Student: The target is ribosomal RNA small subunit methyltransferase G from Enterobacterales.

Target sequence: MEQSIQPDVSAGSQRNVGTPYSRQHSRCAVSSGTAFIDVGTGPGLPGIPLAIVLPDAHFTLLDSLGKRVRFLRQVQHELKLENITPVQSRVEAYPSEPPFDGVISRAFASLNDMVSWCHHLPGEKGRFYALKGQLPGDEIASLPDNFSVESVEKLRVPQLEGERHLVIIKSNKV

Starting binder: MDDEKLARFIKNLPKLVEYVIENGTLEDKEKLLAFFEELGEKGMLDEENIEEFEKFAEKLKKKIKKDKKQ

Structure prediction before any mutation:
Amino acid sequence: MEQSIQPDVSAGSQRNVGTPYSRQHSRCAVSSGTAFIDVGTGPGLPGIPLAIVLPDAHFTLLDSLGKRVRFLRQVQHELKLENITPVQSRVEAYPSEPPFDGVISRAFASLNDMVSWCHHLPGEKGRFYALKGQLPGDEIASLPDNFSVESVEKLRVPQLEGERHLVIIKSNKV
Amino acid sequence: MDDEKLARFIKNLPKLVEYVIENGTLEDKEKLLAFFEELGEKGMLDEENIEEFEKFAEKLKKKIKKDKKQ
Repeated sequence: MEQSIQPDVSAGSQRNVGTPYSRQHSRCAVSSGTAFIDVGTGPGLPGIPLAIVLPDAHFTLLDSLGKRVRFLRQVQHELKLENITPVQSRVEAYPSEPPFDGVISRAFASLNDMVSWCHHLPGEKGRFYALKGQLPGDEIASLPDNFSVESVEKLRVPQLEGERHLVIIKSNKV
Repeated sequence: MDDEKLARFIKNLPKLVEYVIENGTLEDKEKLLAFFEELGEKGMLDEENIEEFEKFAEKLKKKIKKDKKQ
């Protein structure tokens, strides 16, 4: 029947449906800056390093695996990070309001998958920040017509062999 | 600290680490070091390159020690 269902330890308190900011506003962080979501953040990469160097921005750290989110909450507590919100959810179930200024991910197999699963998250002027290894030329050409690539930045990482790319995508929603 | 800073650091995590080493507060360095050490200790693996993050942690640790000798 349904096998994947449970988060291991189903955290005790129930999550109010659709209360990703149950802490009511996270007022200090969200009201003062730009809001990002790191989808499939895993162990908090790149979201936690970004939150440390961009304290005026807020980073929602989304992952569907309970073990990963428990790690993020432990890090949040130990490091006293006030501008992150770890959330256990599937991306398609995450609310579209309030919208984000940016959607960050390195977790999708393709750019088409990213925009298809995350299209409800950015606001009208929001952007997608996709971290890719190889230049994704075929993926760029395959983007749906209502999305377009704003830029592609090639990165050389000194300690890694090979290249990394950042693809910034915007919605063409009229 | 807006979209331009995001784009600069999101696309180059080693550059972010260098920035913190050169320009970050002691608190920034300590937070980043603690995070990298937690990644290693908890086996939150490397989908990326745990060895690379251990090298970043070593650089941060050296810089923190030097800063505290002031």

Tutor: Every structure and binding outcome here is a prediction from a modelled interface, with nothing measured.

Student: What does D3→P + I10→Y do to the binder?

Tutor: Predicted affinity is far lower, with no reliable pose. In the template, our best design so far, D3 forms a salt bridge with target R127, and I10 nestles among target L50, I104, Y129, L131 and L166. Proline removes the charge and tyrosine may crowd that hydrophobic pocket, but their effects cannot be separated.

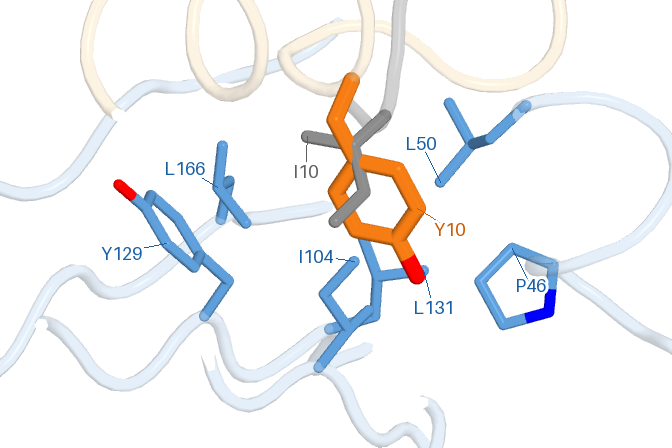
I10→Y near target L50, I104, Y129 and L166, with the old side chain gray, the new one orange and target residues blue, as in every close-up. These views use one predicted model apiece and draw its polar contacts as dashes; the text follows the consensus of the predictions, so the two can differ.

Student: How about F9→L + F35→M?

Tutor: The modelled interface deteriorates sharply, leaving the binder's placement uncertain. The template's F9 touches target V53, while F35 covers target G44, L45, I48, P49 and V75. Both replacements are hydrophobic, so ring shape may matter at one or both sites.

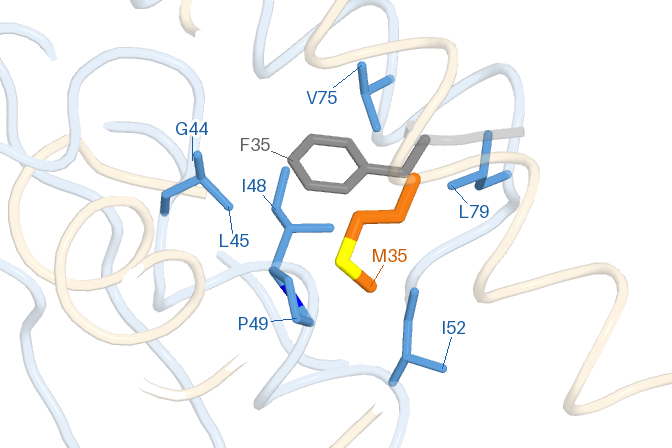
F35→M overlaid on the template's pose, near target L45, I48, P49 and V75.

Student: And L16→Y + A34→Q?

Tutor: This mutant scores far below the template and has no dependable pose. Binder L16 rests on target P49, L50 and V53, and A34 on target L79. Either larger, more polar replacement could fit these nonpolar surfaces poorly.

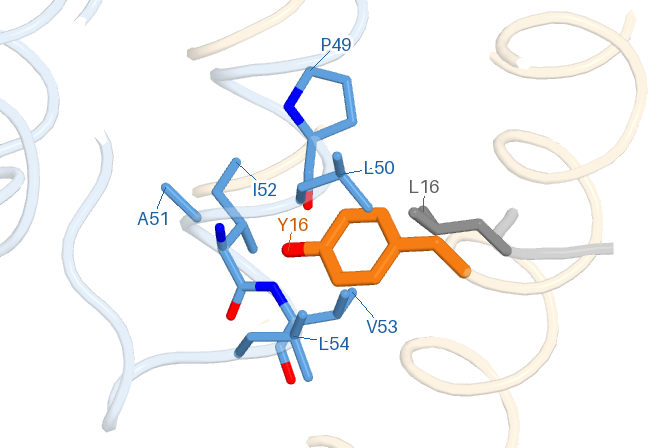
L16→Y overlaid on the template's pose, near target P49, L50 and V53.

Student: What happens with M44→I + E52→L?

Tutor: Computed binding goes down steeply. Binder M44, in a loop, lies against target P43 and F71, whereas I44 meets target E78 in a shifted pose. Binder V20 and D28 reach target V53, but L6 loses target L50, L54 and Y129. Position 52 has no consistent contact either way. Branched isoleucine may be a poor substitute for flexible methionine, though neither edit is isolated.

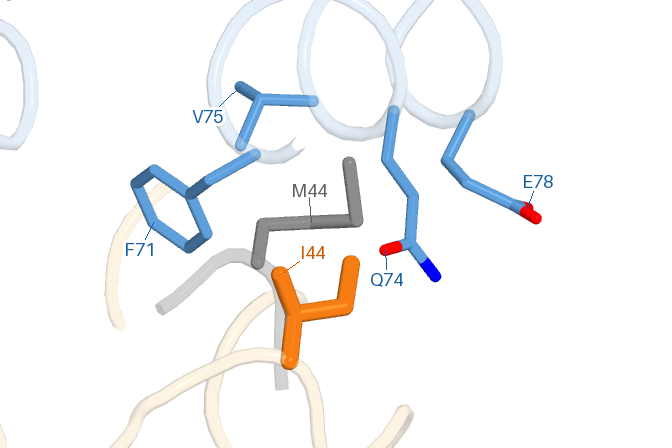
M44→I near target F71 and E78, with the old binder overlaid on the new pose.

Student: What about A7→K alone?

Tutor: It underperforms badly in silico. A7, in the binder's first helix, only grazes target L166, and lysine finds no stable partner. The binder moves, pulling its L6 and I10 off target L50, and I10 off target L131. I infer that a long, charged side chain is hard to accommodate here.

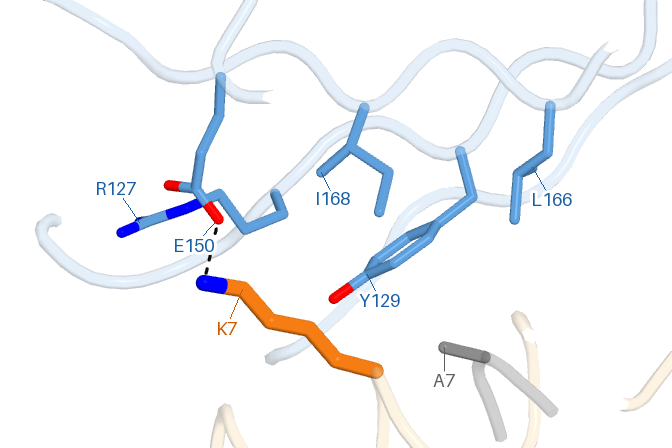
A7→K near target Y129, E150 and L166.

Student: And L13→K?

Tutor: Predicted affinity is much lower, and no convincing pose emerges. L13, in the second helix, has no persistent target contact in the template, so contacts don't explain this. Leucine may support the binder's fold, or a charge may be unwelcome so near the interface.

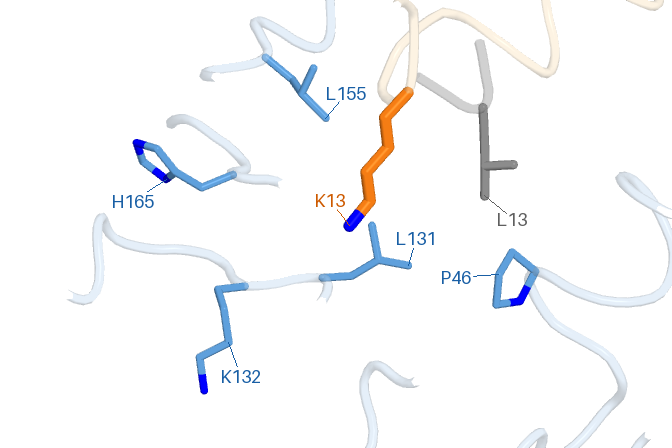
L13→K overlaid on the template's pose, near target P46, L131 and L155.

Student: How does L16→F + E52→M fare?

Tutor: It scores far below the template, without a trustworthy pose. Binder E52 has no lasting target contact, while L16 fits against target P49, L50 and V53. Both aromatic replacements at 16 accompany large losses, suggesting limited room, but each comes with a second edit.

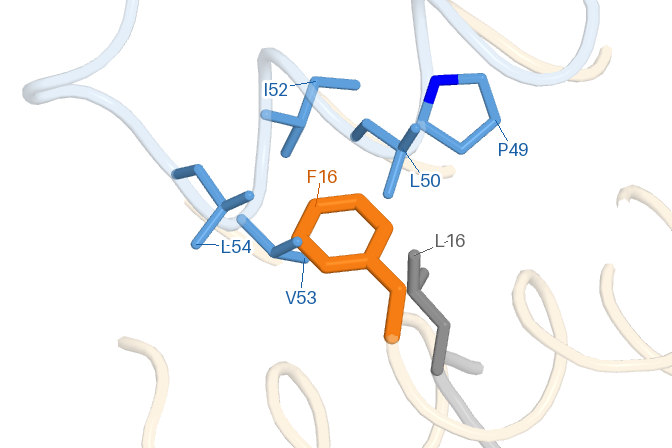
L16→F overlaid on the template's pose, near target P49, L50 and V53.

Student: What of P14→I + N49→W?

Tutor: Computed binding goes down a long way, and the pose is unresolved. The template's P14, early in the second helix, touches target P158; its N49 has no regular target partner. Added hydrophobic bulk at either site might disturb folding or docking.

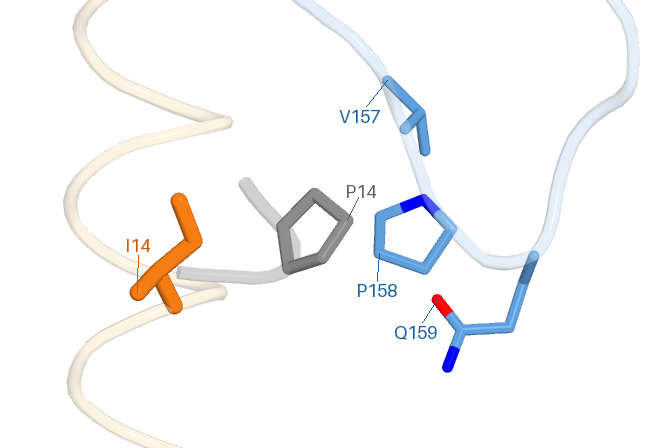
P14→I overlaid on the template's pose, near target V157, P158 and Q159.

Student: What does L6→S give?

Tutor: The modelled interface deteriorates severely, with no settled pose. Binder L6 sits among target F36, L50, L54, F59 and Y129. Small, polar serine probably leaves that hydrophobic patch unfilled.

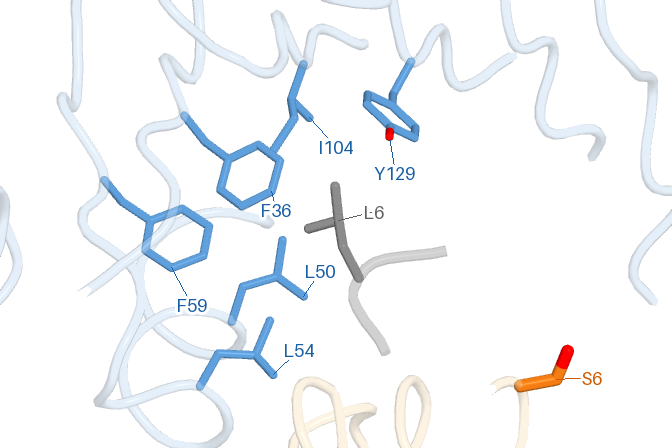
L6→S overlaid on the template's pose, near target F36, L50, L54 and Y129.

Student: And D3→S + E47→S?

Tutor: Predicted affinity is lower. The salt bridge from binder D3 to target R127 disappears, and S3 just brushes target Y129. Binder I10 trades target Y129 for P46, while position 47 stays without a steady contact. Losing the charge pair is a plausible cause, though E47→S may contribute.

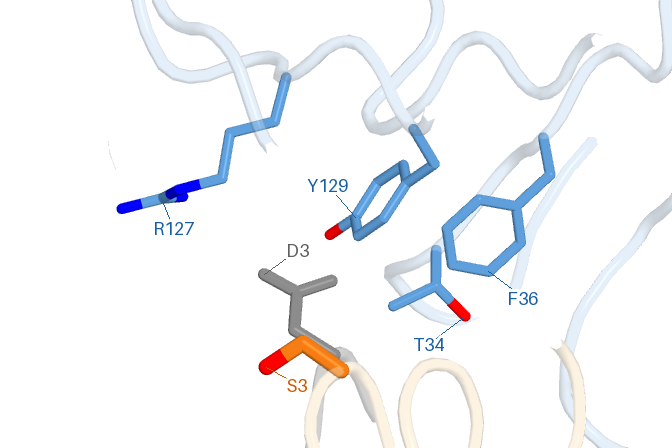
D3→S near target R127 and Y129.

Student: What about P14→A?

Tutor: It outperforms the template in silico and becomes the new template. Alanine gives up proline's contact with target P158, and binder K11 loses its packing against target E153. However, binder V20 now meets target V53, and L39 meets target L45. Perhaps a small residue without proline's backbone constraint lets the helices settle better.

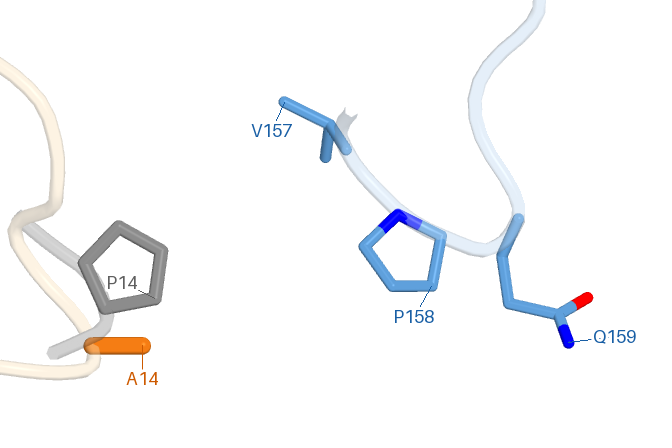
P14→A near target V157, P158 and Q159.

Student: And K11→Q?

Tutor: Computed binding is essentially unchanged, so the template stays. Glutamine keeps lysine's contact with target L166 but forfeits the salt bridge to target E153, which therefore seems dispensable.

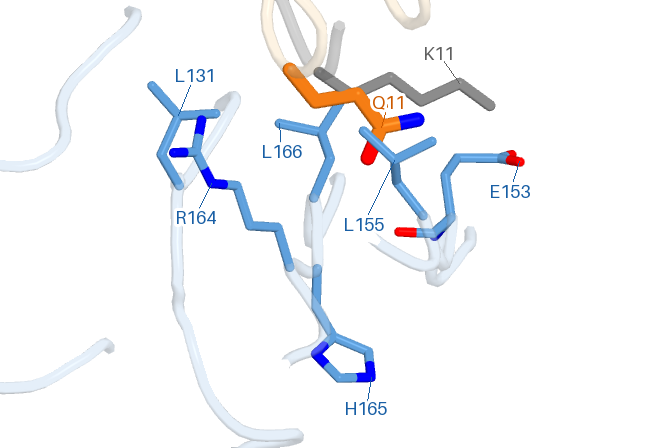
K11→Q near target E153, L155 and L166.

Student: How does R8→E + N12→S do?

Tutor: The modelled interface improves, and both edits join the template. Binder position 8 has no steady target contact before or after, and in the loop, S12 touches target L155 more lightly than N12 does. These contacts don't explain the gain; altered charge or loop geometry might.

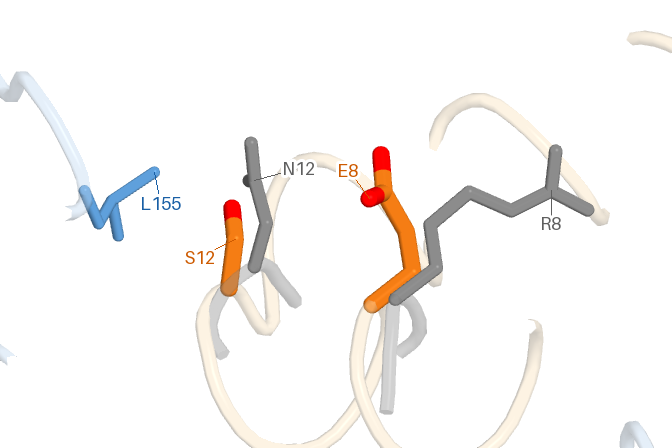
R8→E + N12→S, shown with target L155.

Student: What happens with M44→D + F53→L?

Tutor: This mutant scores far below the template, and its pose is uncertain. Binder M44 contacts target P43 and F71, and F53, in the fourth helix, contacts target L45. Aspartate brings charge to a nonpolar patch and leucine has less reach than phenylalanine, so either could be responsible.

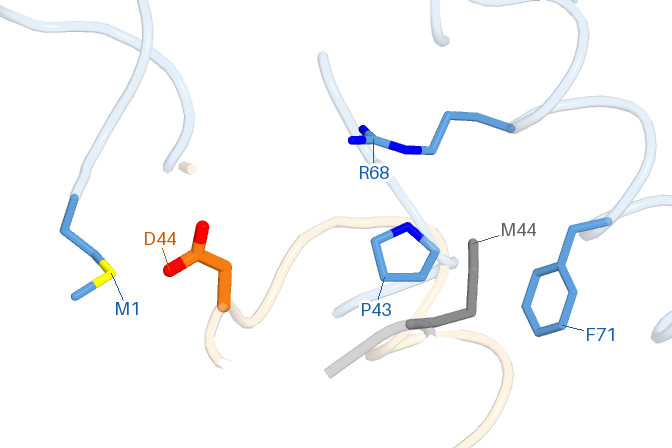
M44→D overlaid on the template's pose, near target P43, R68 and F71.

Student: And K11→Q + E38→L?

Tutor: Predicted affinity is higher, and the template takes both edits. Binder E38 touches target F71 and hydrogen-bonds to Q74, but lies near the like-charged target E78. L38 gives up that bond, removes the likely repulsion and packs against target F71, V75 and E78.

Q11 replaces the salt bridge to target E153 with hydrogen bonds to the backbone of target E153, H165 and L166. It also packs against target L155, H165 and L166, and makes a backbone hydrogen bond with target R164. Elsewhere, binder A7 gains target E153, F35 gains target F71 and M44 gains target R68, while the new V20 and L39 contacts fade. K11→Q alone is neutral on the previous template, which points toward L38 or the combination without proving either.

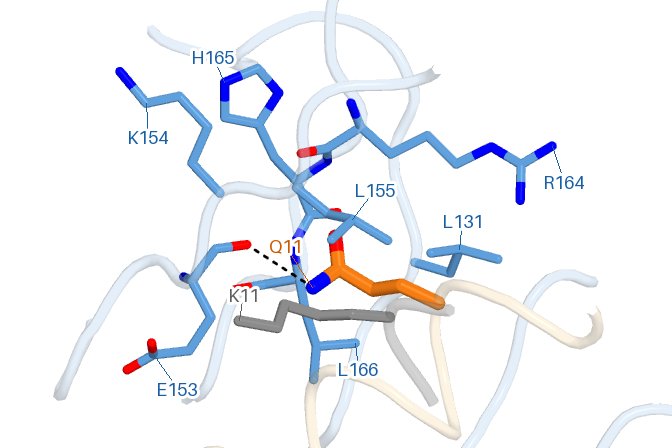
K11→Q near target E153, L155, R164, H165 and L166.

Student: What does L6→Y do?

Tutor: It underperforms heavily in silico. Tyrosine keeps leucine's contacts with target F36 and Y129 and adds L54. Yet binder A7 loses target E153, and Q11 loses its hydrogen bonds with target R164 and H165. The larger ring may nudge the first helix out of place.

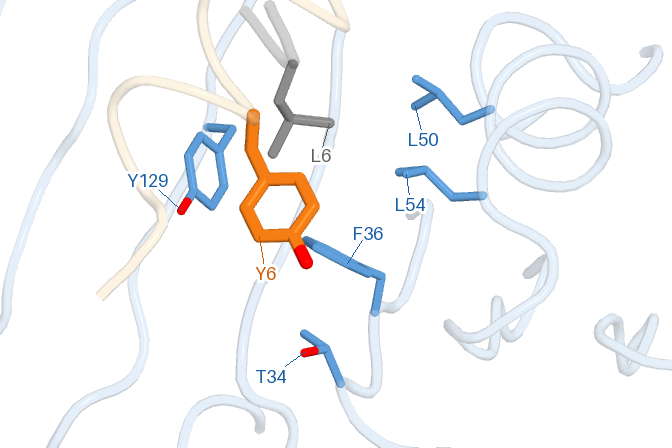
L6→Y near target F36, L54 and Y129.

Student: Which design is best overall?

Tutor: The one carrying R8→E + K11→Q + N12→S + P14→A + E38→L. It scores far above the starting binder, with a confidently predicted interface.

Final binder: MDDEKLAEFIQSLAKLVEYVIENGTLEDKEKLLAFFELLGEKGMLDEENIEEFEKFAEKLKKKIKKDKKQ

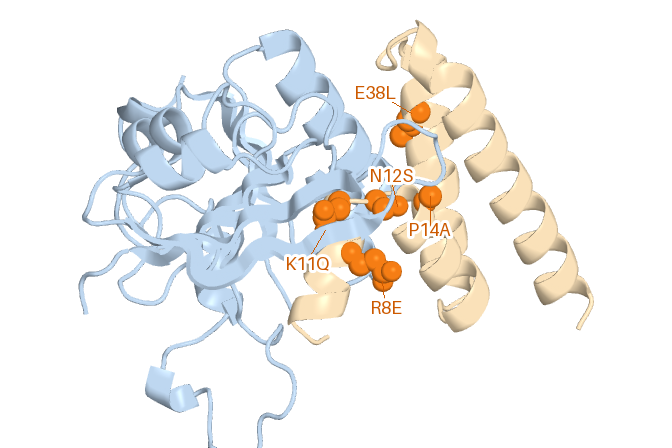
The final complex, with the target pale blue, the binder pale orange and side chains that differ from the start as orange spheres.

Student: So what does this target want from a binder?

Tutor: The predictions favor closely fitted hydrophobic side chains. In the first helix, that means leucine at 6 against target F36 and Y129, and isoleucine at 10 among target L50, I104, Y129 and L166. Binder L16 covers target P49, L50 and V53, while F35, L38, L39 and M44 gather around target F71, and F53 meets target L45. The case for I10, L16, F35, L38, M44 and F53 rests on contacts and paired edits, while L39 is never varied.

They also favor alanine at binder positions 7 and 14, leucine at 13 and, more tentatively, aspartate at 3 and glutamine at 11, where its amide can bond to the target's backbone. They disfavor serine or tyrosine at 6 and lysine at 7 or 13. Aromatic rings at 10 or 16, and an acidic side chain beside target E78, also look best avoided.